# Fitting a minibinder to a helix-turn-helix protein from Bacillales

The surface covered by the binder was a largely helical patch on a helix-turn-helix domain-containing protein from Bacillales. It combined aromatic side chains, including a tryptophan, with a scattering of charged ones. All structures and effects described here came from computation, and none was measured experimentally.

Target sequence: MDKEFKLASQLLLLLDSEQRWFTLGEVEKSLHISDKTIRKLVEEIYRQLPATMTIDVSRGKGIFLQRDGRSTTVSEVLSSMFRQTIFYRFMHLLFINGQPYSMEELAEAMFMSTSSLKKLITQLNNHDLKPYKLRITYSTPAVKGNELNIRYFYWKLFGDAYEYT

Starting sequence of the 91-residue minibinder: MEKVFKAVLKALKGKNKELAKKVVKKLKENLGDDEDKNLEEIAKAFVKAAKEIYEELPEEDKKEFKAIKKEAFDVMGYVYTKEVLEKRKKQ

Co-folded model of the target and the binder:
Amino acid sequence: MDKEFKLASQLLLLLDSEQRWFTLGEVEKSLHISDKTIRKLVEEIYRQLPATMTIDVSRGKGIFLQRDGRSTTVSEVLSSMFRQTIFYRFMHLLFINGQPYSMEELAEAMFMSTSSLKKLITQLNNHDLKPYKLRITYSTPAVKGNELNIRYFYWKLFGDAYEYT
Amino acid sequence: MEKVFKAVLKALKGKNKELAKKVVKKLKENLGDDEDKNLEEIAKAFVKAAKEIYEELPEEDKKEFKAIKKEAFDVMGYVYTKEVLEKRKKQ
Repeated sequence: MDKEFKLASQLLLLLDSEQRWFTLGEVEKSLHISDKTIRKLVEEIYRQLPATMTIDVSRGKGIFLQRDGRSTTVSEVLSSMFRQTIFYRFMHLLFINGQPYSMEELAEAMFMSTSSLKKLITQLNNHDLKPYKLRITYSTPAVKGNELNIRYFYWKLFGDAYEYT
Repeated sequence: MEKVFKAVLKALKGKNKELAKKVVKKLKENLGDDEDKNLEEIAKAFVKAAKEIYEELPEEDKKEFKAIKKEAFDVMGYVYTKEVLEKRKKQ
């Protein structure tokens, strides 16, 4: 799964845990990330916030996640961000395809080089898919393994993609 | 899908019988009788049902509902997958 999404989700959940300013020091200590990384993550989250939410940054006060009432949830923002990850987009592409496609065809659909897509597949096989005893083949990429595990993997994937509240 | 709905209801009755019934009712409404839905469509229908119930709940019940929703989702995925695999063994 995309490292940037993992960090952004951790930051958003921290800011949502209390309705107050969090100092930059608190955020740096809690997430073990630099001020530069925090600023990058805030900018990325800001671009994806609905109109009912905003992030305020103050040099002296830190970071504050503001929201309009209780109707807007962080879960909706996280699900939207998750659906935009390279991880989700590729796994979803493999789910909707009825026929095996070539590495080149998949790379084209992902707007990636074949070299980059091979690296992604290797990362998925070593990390995200390994707990499920699943792997993606390289010649005609497809998810291989026990069907119960394939279905369970996708059930959890879609839970993250569409979860509210 | 009827077996799936019964299993979800059974798993949740011990925690909150009324919420469990609401979840199952909304799931039936959103999924209908269509047996051909794929995993993505079923997950979307679950999330839609959960959102509708959450919006109707008093604020005091929303925390408990979040926990019940998570368990119901996990049970549904497990039971649905087992039903699909059992049907394939018979074919």

At the start, the binder's third helix lay across target Phe95, Trp155, Phe158 and Tyr162. Its fourth helix also met Trp155 and extended past target Lys156, Arg151, Leu148 and Glu147. Each trial introduced substitutions into the best design so far, called the parent. Substitutions always refer to binder positions.

## Trial 1: E40Y+D74Y

E40Y+D74Y was predicted to impair binding severely. In the parent, Glu40 on the third helix hydrogen-bonded to target His92 and Tyr162, while Asp74 on the fourth formed a salt bridge with target Lys156. Tyrosine replaced each carboxylate with a bulky, uncharged ring. The variant could not be placed reliably on the target, so its contacts were unknown. Loss of either acidic group could have been responsible, and the starting design remained the parent.

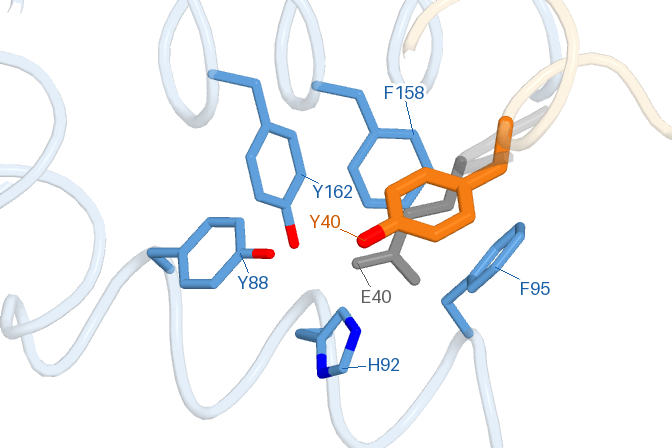
E40Y in the variant laid onto the parent's pose, with the old side chain in gray, the new one in orange, and target residues including His92, Phe95 and Tyr162 in blue. The close-ups each come from a single predicted structure, whose polar contacts are dashed; the text goes by what most predictions agree on, which may be fewer bonds.

## Trial 2: L39Y+E40R

With L39Y+E40R, predicted binding was much weaker. On the third helix, Leu39 had nestled among target Phe95, Arg151, Tyr154 and Trp155. Tyrosine reached Phe158 but gave up Phe95 and Tyr154. Arg40 still hydrogen-bonded to target His92, but lost the hydrogen bond to Tyr162 and the contact with Phe95. Both larger side chains thus seemed to fit the aromatic patch less well, and the pair was discarded.

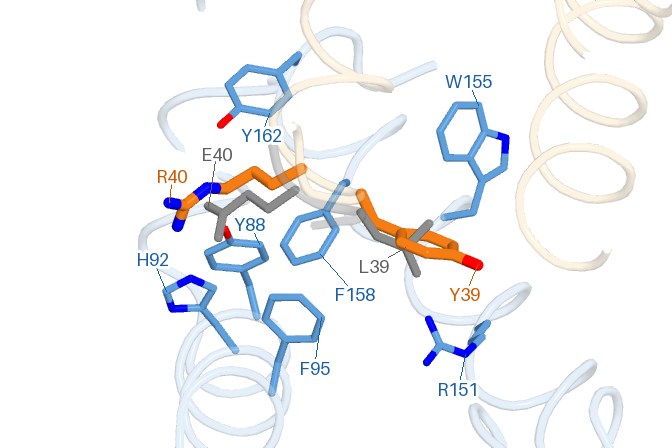
L39Y and E40R beside target His92, Phe95, Trp155, Phe158 and Tyr162.

## Trial 3: L39Y+Y54Q

L39Y+Y54Q was predicted to bind more weakly than the parent, which was retained. Tyr39 again traded target Phe95 and Tyr154 for Phe158, and binder Ala43 lost contact with target Trp155. Position 54, farther along the third helix, made no stable target contact as either residue. The recurring shift suggested that tyrosine fitted position 39 less well than leucine, although Gln54 could have acted through the binder's fold. The milder decline also hinted that Arg40 had added to the damage in trial 2.

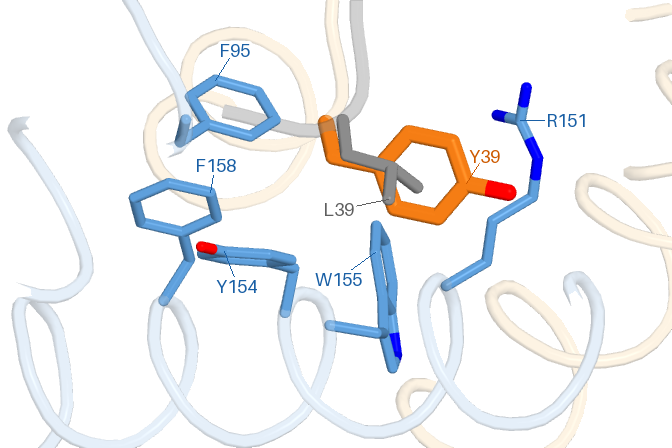
L39Y among target Phe95, Arg151, Tyr154, Trp155 and Phe158.

## Trial 4: A11E+M76F

A11E+M76F was predicted to improve binding, and the variant became the parent. Position 11, on the first helix, had no lasting contact with the target before or after. At position 76 on the fourth helix, both methionine and phenylalanine rested against target Trp155. A rigid aromatic ring may have complemented the indole better than a flexible chain, outweighing a lost contact between binder Val84 and target Arg151. The two substitutions were never separated, however, so a contribution from Glu11 remained possible.

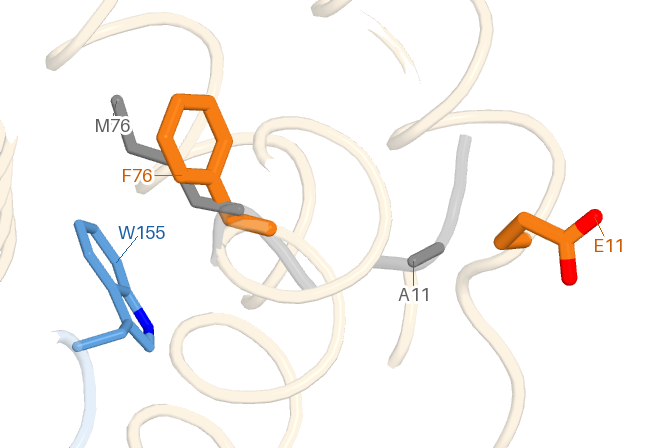
M76F and A11E, shown with target Trp155.

## Trial 5: E18K+E59K

Computed binding was essentially unchanged by E18K+E59K. Neither position 18 on the second helix nor position 59 on the fourth engaged the target consistently, with either charge. Reversing charges outside the interface appeared to matter little, and the parent was kept.

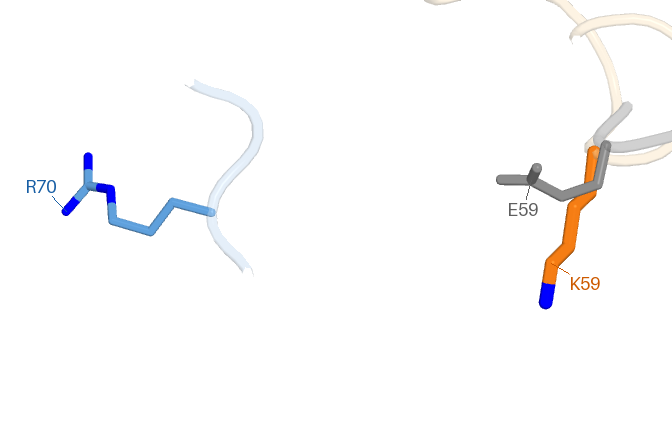
E59K, shown with target Arg70.

## Trial 6: K69F+T81Q

Computed binding went down with K69F+T81Q, both on the fourth helix. Lys69 had formed a salt bridge with target Glu163, which phenylalanine only grazed. Thr81 had touched target Leu148 and Arg151, whereas glutamine hydrogen-bonded to Arg151 but left Leu148. Binder Lys51 took up a salt bridge with Glu163, while Glu40 lost its packing against target Tyr162. The new polar contacts apparently did not make up for those lost, and neither substitution was kept.

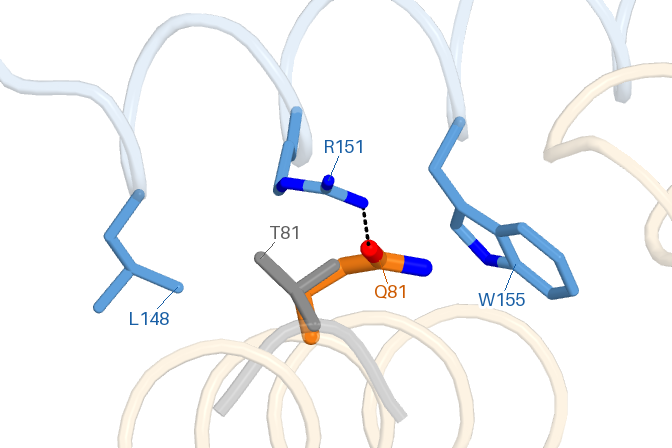
T81Q near target Leu148, Arg151 and Trp155.

## Trial 7: F73M+K82Q

F73M+K82Q was predicted to be highly damaging and was not carried forward. Phe73, on the fourth helix, lay against target Trp155 and Gly159, with a backbone hydrogen bond to Trp155. Methionine preserved these contacts, and position 82 on the same helix merely brushed target Leu148 as either residue. The contacts did not explain the decline. One possibility was that a flat ring covered the surface beside Gly159 better than methionine could.

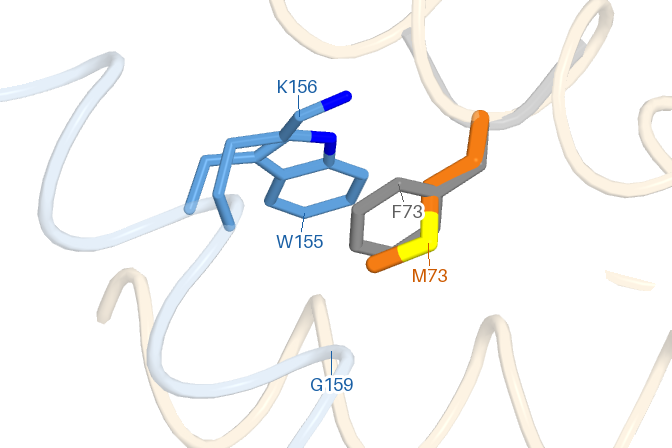
F73M beside target Trp155, Lys156 and Gly159.

## Trial 8: F73Y+Y78L

F73Y+Y78L was predicted to be tolerated, with no clear gain, so the parent stayed. Tyr73 kept the interactions of phenylalanine and added hydrogen bonds to the target backbone at Trp155 and Gly159. Nearby on the fourth helix, Leu78 lost the faint contacts that tyrosine had made with target Leu148 and Tyr152. Retaining a benzene ring at position 73 seemed sufficient, although a small gain there might have masked a small loss at 78.

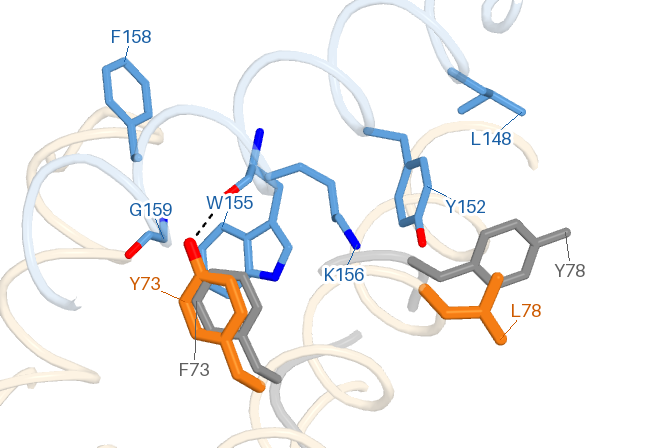
F73Y and Y78L with target Leu148, Tyr152, Trp155 and Gly159.

## Trial 9: F73G+Y78V

Predicted binding was far weaker for F73G+Y78V, and the pair was dropped. Gly73 retained the backbone hydrogen bond to target Trp155 but had no side chain to cover Trp155 or Gly159. Val78, like leucine before it, made no stable target contact. Comparison with trial 8 therefore pointed to the missing ring at position 73 as the likelier cause. Glycine and valine could also have destabilized the helix.

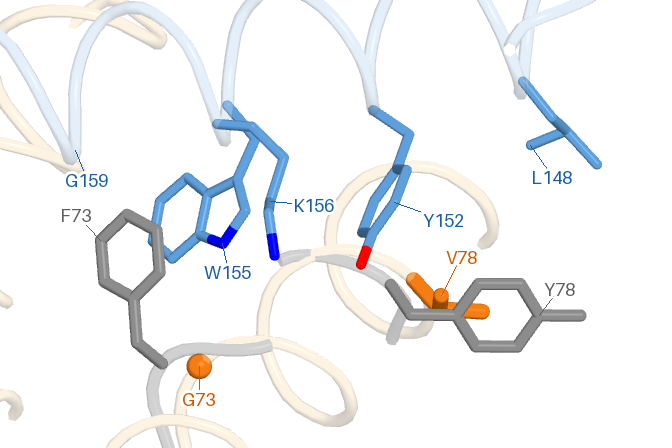
F73G and Y78V with target Leu148, Tyr152, Trp155 and Gly159.

## Trial 10: F46Q+V84A

F46Q+V84A was predicted to impair binding, leaving the parent in place. On the third helix, Gln46 touched target Trp155 more than phenylalanine had. On the fourth, position 84 remained marginal to target Arg151, while binder Thr81 lost contact with target Leu148. These modest shifts gave no clear explanation. Replacing a large hydrophobic residue with a polar one may have loosened the binder's own packing.

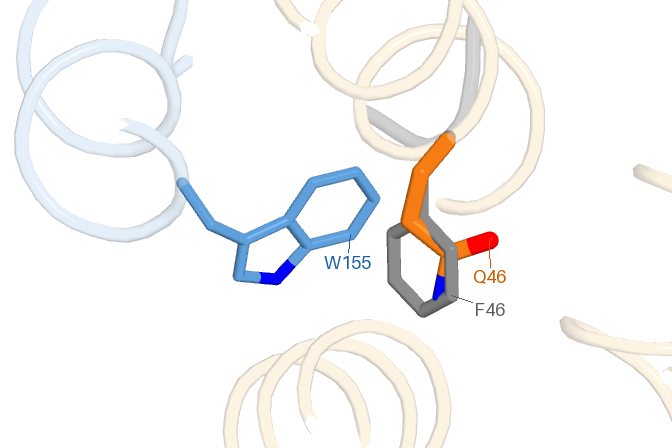
F46Q next to target Trp155.

## Trial 11: A43G+K44Y

The A43G+K44Y variant was predicted to bind much more weakly and was set aside. On the third helix, the methyl group of Ala43 had fitted against target Trp155 and Phe158. Glycine lost Phe158 and scarcely reached Trp155, whereas Tyr44 lay against target Tyr162 as lysine had. A gap at position 43, together with glycine's low helix propensity, offered the simplest explanation, though Tyr44 was not tested alone.

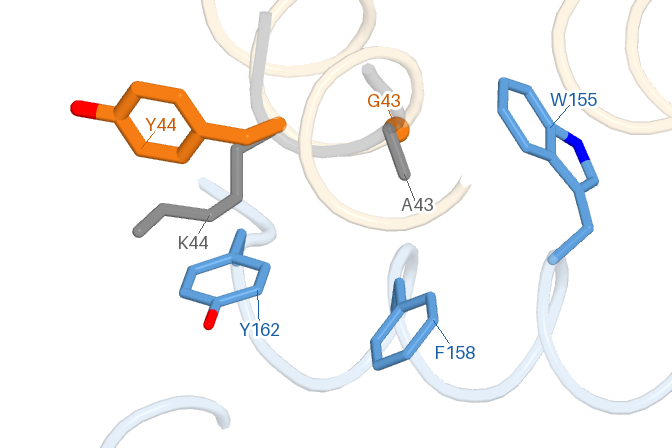
A43G and K44Y against target Trp155, Phe158 and Tyr162.

## Trial 12: E40S+F73H

Computed binding fell sharply with E40S+F73H. Serine, much shorter than glutamate, lost the hydrogen bonds to target His92 and Tyr162 and touched only Phe158. His73 gained a hydrogen bond to target Trp155 but shifted from Gly159 to Lys156. Binder Leu39 and Thr81 also lost target Phe95 and Leu148, respectively. Either the missing carboxylate or the smaller, more polar ring could have driven the decline, and the parent was retained.

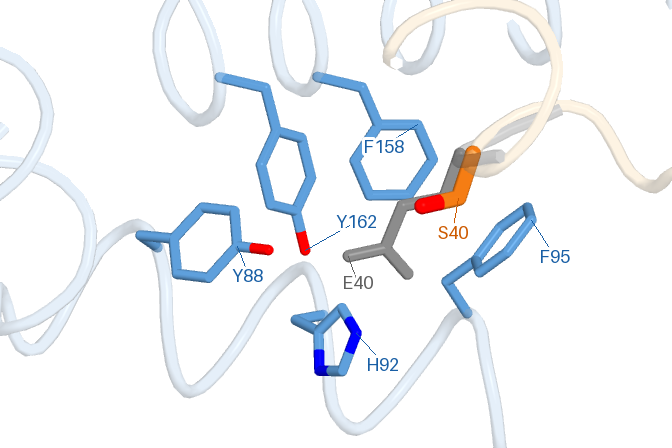
E40S near target His92, Phe95, Phe158 and Tyr162.

## Trial 13: T81I+V84T

With T81I+V84T, predicted binding was stronger, and this variant became the parent. Ile81 kept threonine's contacts with target Leu148 and Arg151 and extended to Tyr152, against which binder Tyr78 now also settled. Thr84, like valine, only skimmed Arg151. Elsewhere, binder Leu39 moved from target Tyr154 to Phe158, and Arg88 lost its salt bridge with target Glu147. Added nonpolar packing at position 81 was the likeliest source of the gain, consistent with the poorer result for the glutamine variant in trial 6, although neither substitution was isolated.

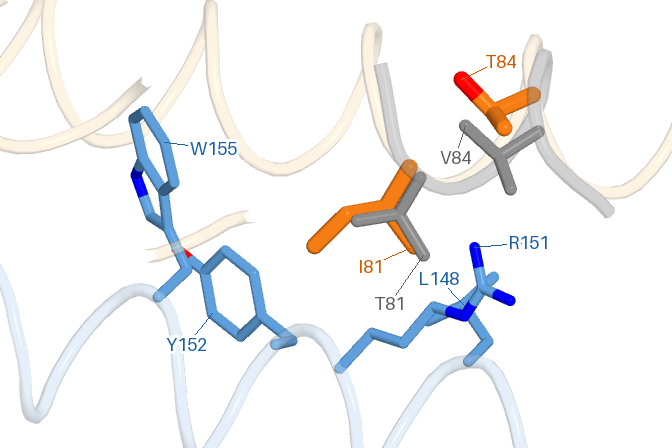
T81I and V84T with target Leu148, Arg151, Tyr152 and Trp155.

## Trial 14: I42V+E55K

I42V+E55K left predicted binding about the same, and the parent did not change. Val42, on the third helix, still reached target Trp155 despite being one carbon smaller than isoleucine. Position 55 had no persistent target contact with either charge. A slightly smaller branched side chain seemed adequate at 42.

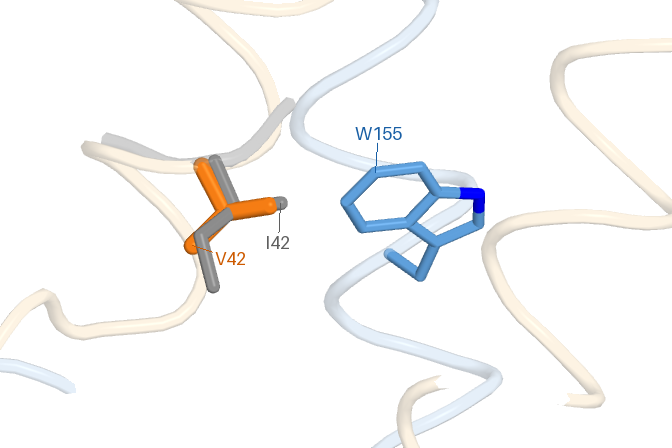
I42V beside target Trp155.

## Trial 15: A43W+F73Y

A43W+F73Y was predicted to be severely damaging and was discarded. No reliable binding arrangement emerged, so new contacts could not be assigned. Because Tyr73 had been tolerated in an earlier parent, Trp43 was the more probable cause. An indole was unlikely to fit where alanine's methyl group had met target Trp155 and Phe158.

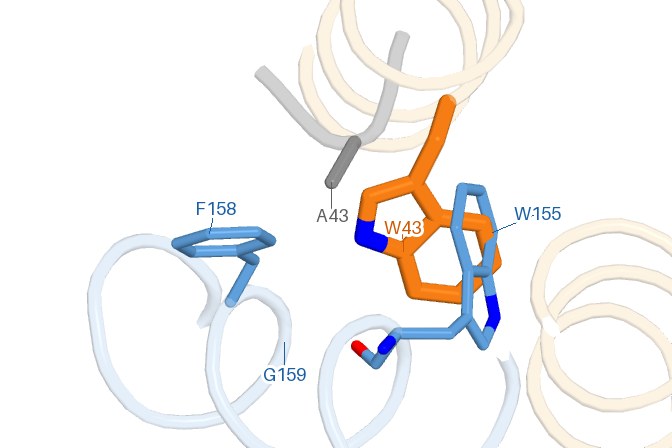
A43W in the variant laid onto the parent's pose, with target Trp155, Phe158 and Gly159.

## The final design and the target's preferences

The best design came from trial 13 and carried A11E+M76F+T81I+V84T. Its interface was modelled with confidence, and it was predicted to bind much more tightly than the starting design.

Final sequence: MEKVFKAVLKELKGKNKELAKKVVKKLKENLGDDEDKNLEEIAKAFVKAAKEIYEELPEEDKKEFKAIKKEAFDVFGYVYIKETLEKRKKQ

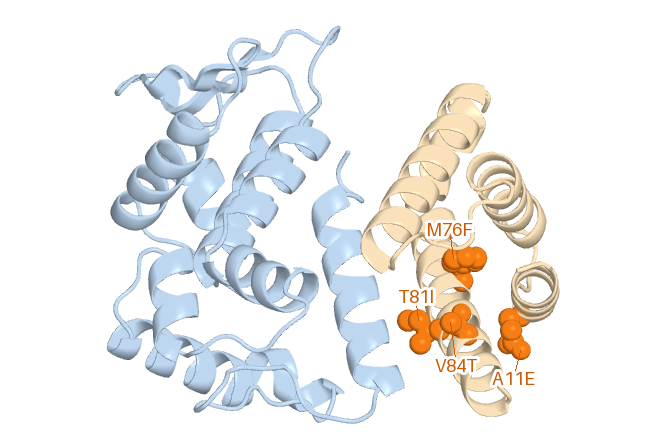
The final complex, with the target in pale blue, the binder in pale orange and side chains that differ from the start as orange spheres.

Because substitutions came in pairs, preferences at single positions were inferences. The predictions favored a close nonpolar fit around target Trp155. On the binder, this meant leucine at 39, isoleucine or valine at 42, alanine at 43, phenylalanine or tyrosine at 73, and phenylalanine at 76. They also favored isoleucine at 81, against target Leu148, Arg151 and Tyr152. At the polar edges, they supported keeping binder Glu40 for its hydrogen bonds to target His92 and Tyr162 and, less certainly, Asp74 opposite target Lys156.

The predictions argued against replacing Glu40, enlarging Leu39 to tyrosine, shrinking or greatly enlarging Ala43, and removing the benzene ring at 73. Variants with glutamine at 46 or 81, or phenylalanine at 69, also fared worse. Charge reversals outside the interface made little difference, and extra hydrogen bonds brought no evident benefit when they came at the expense of packing.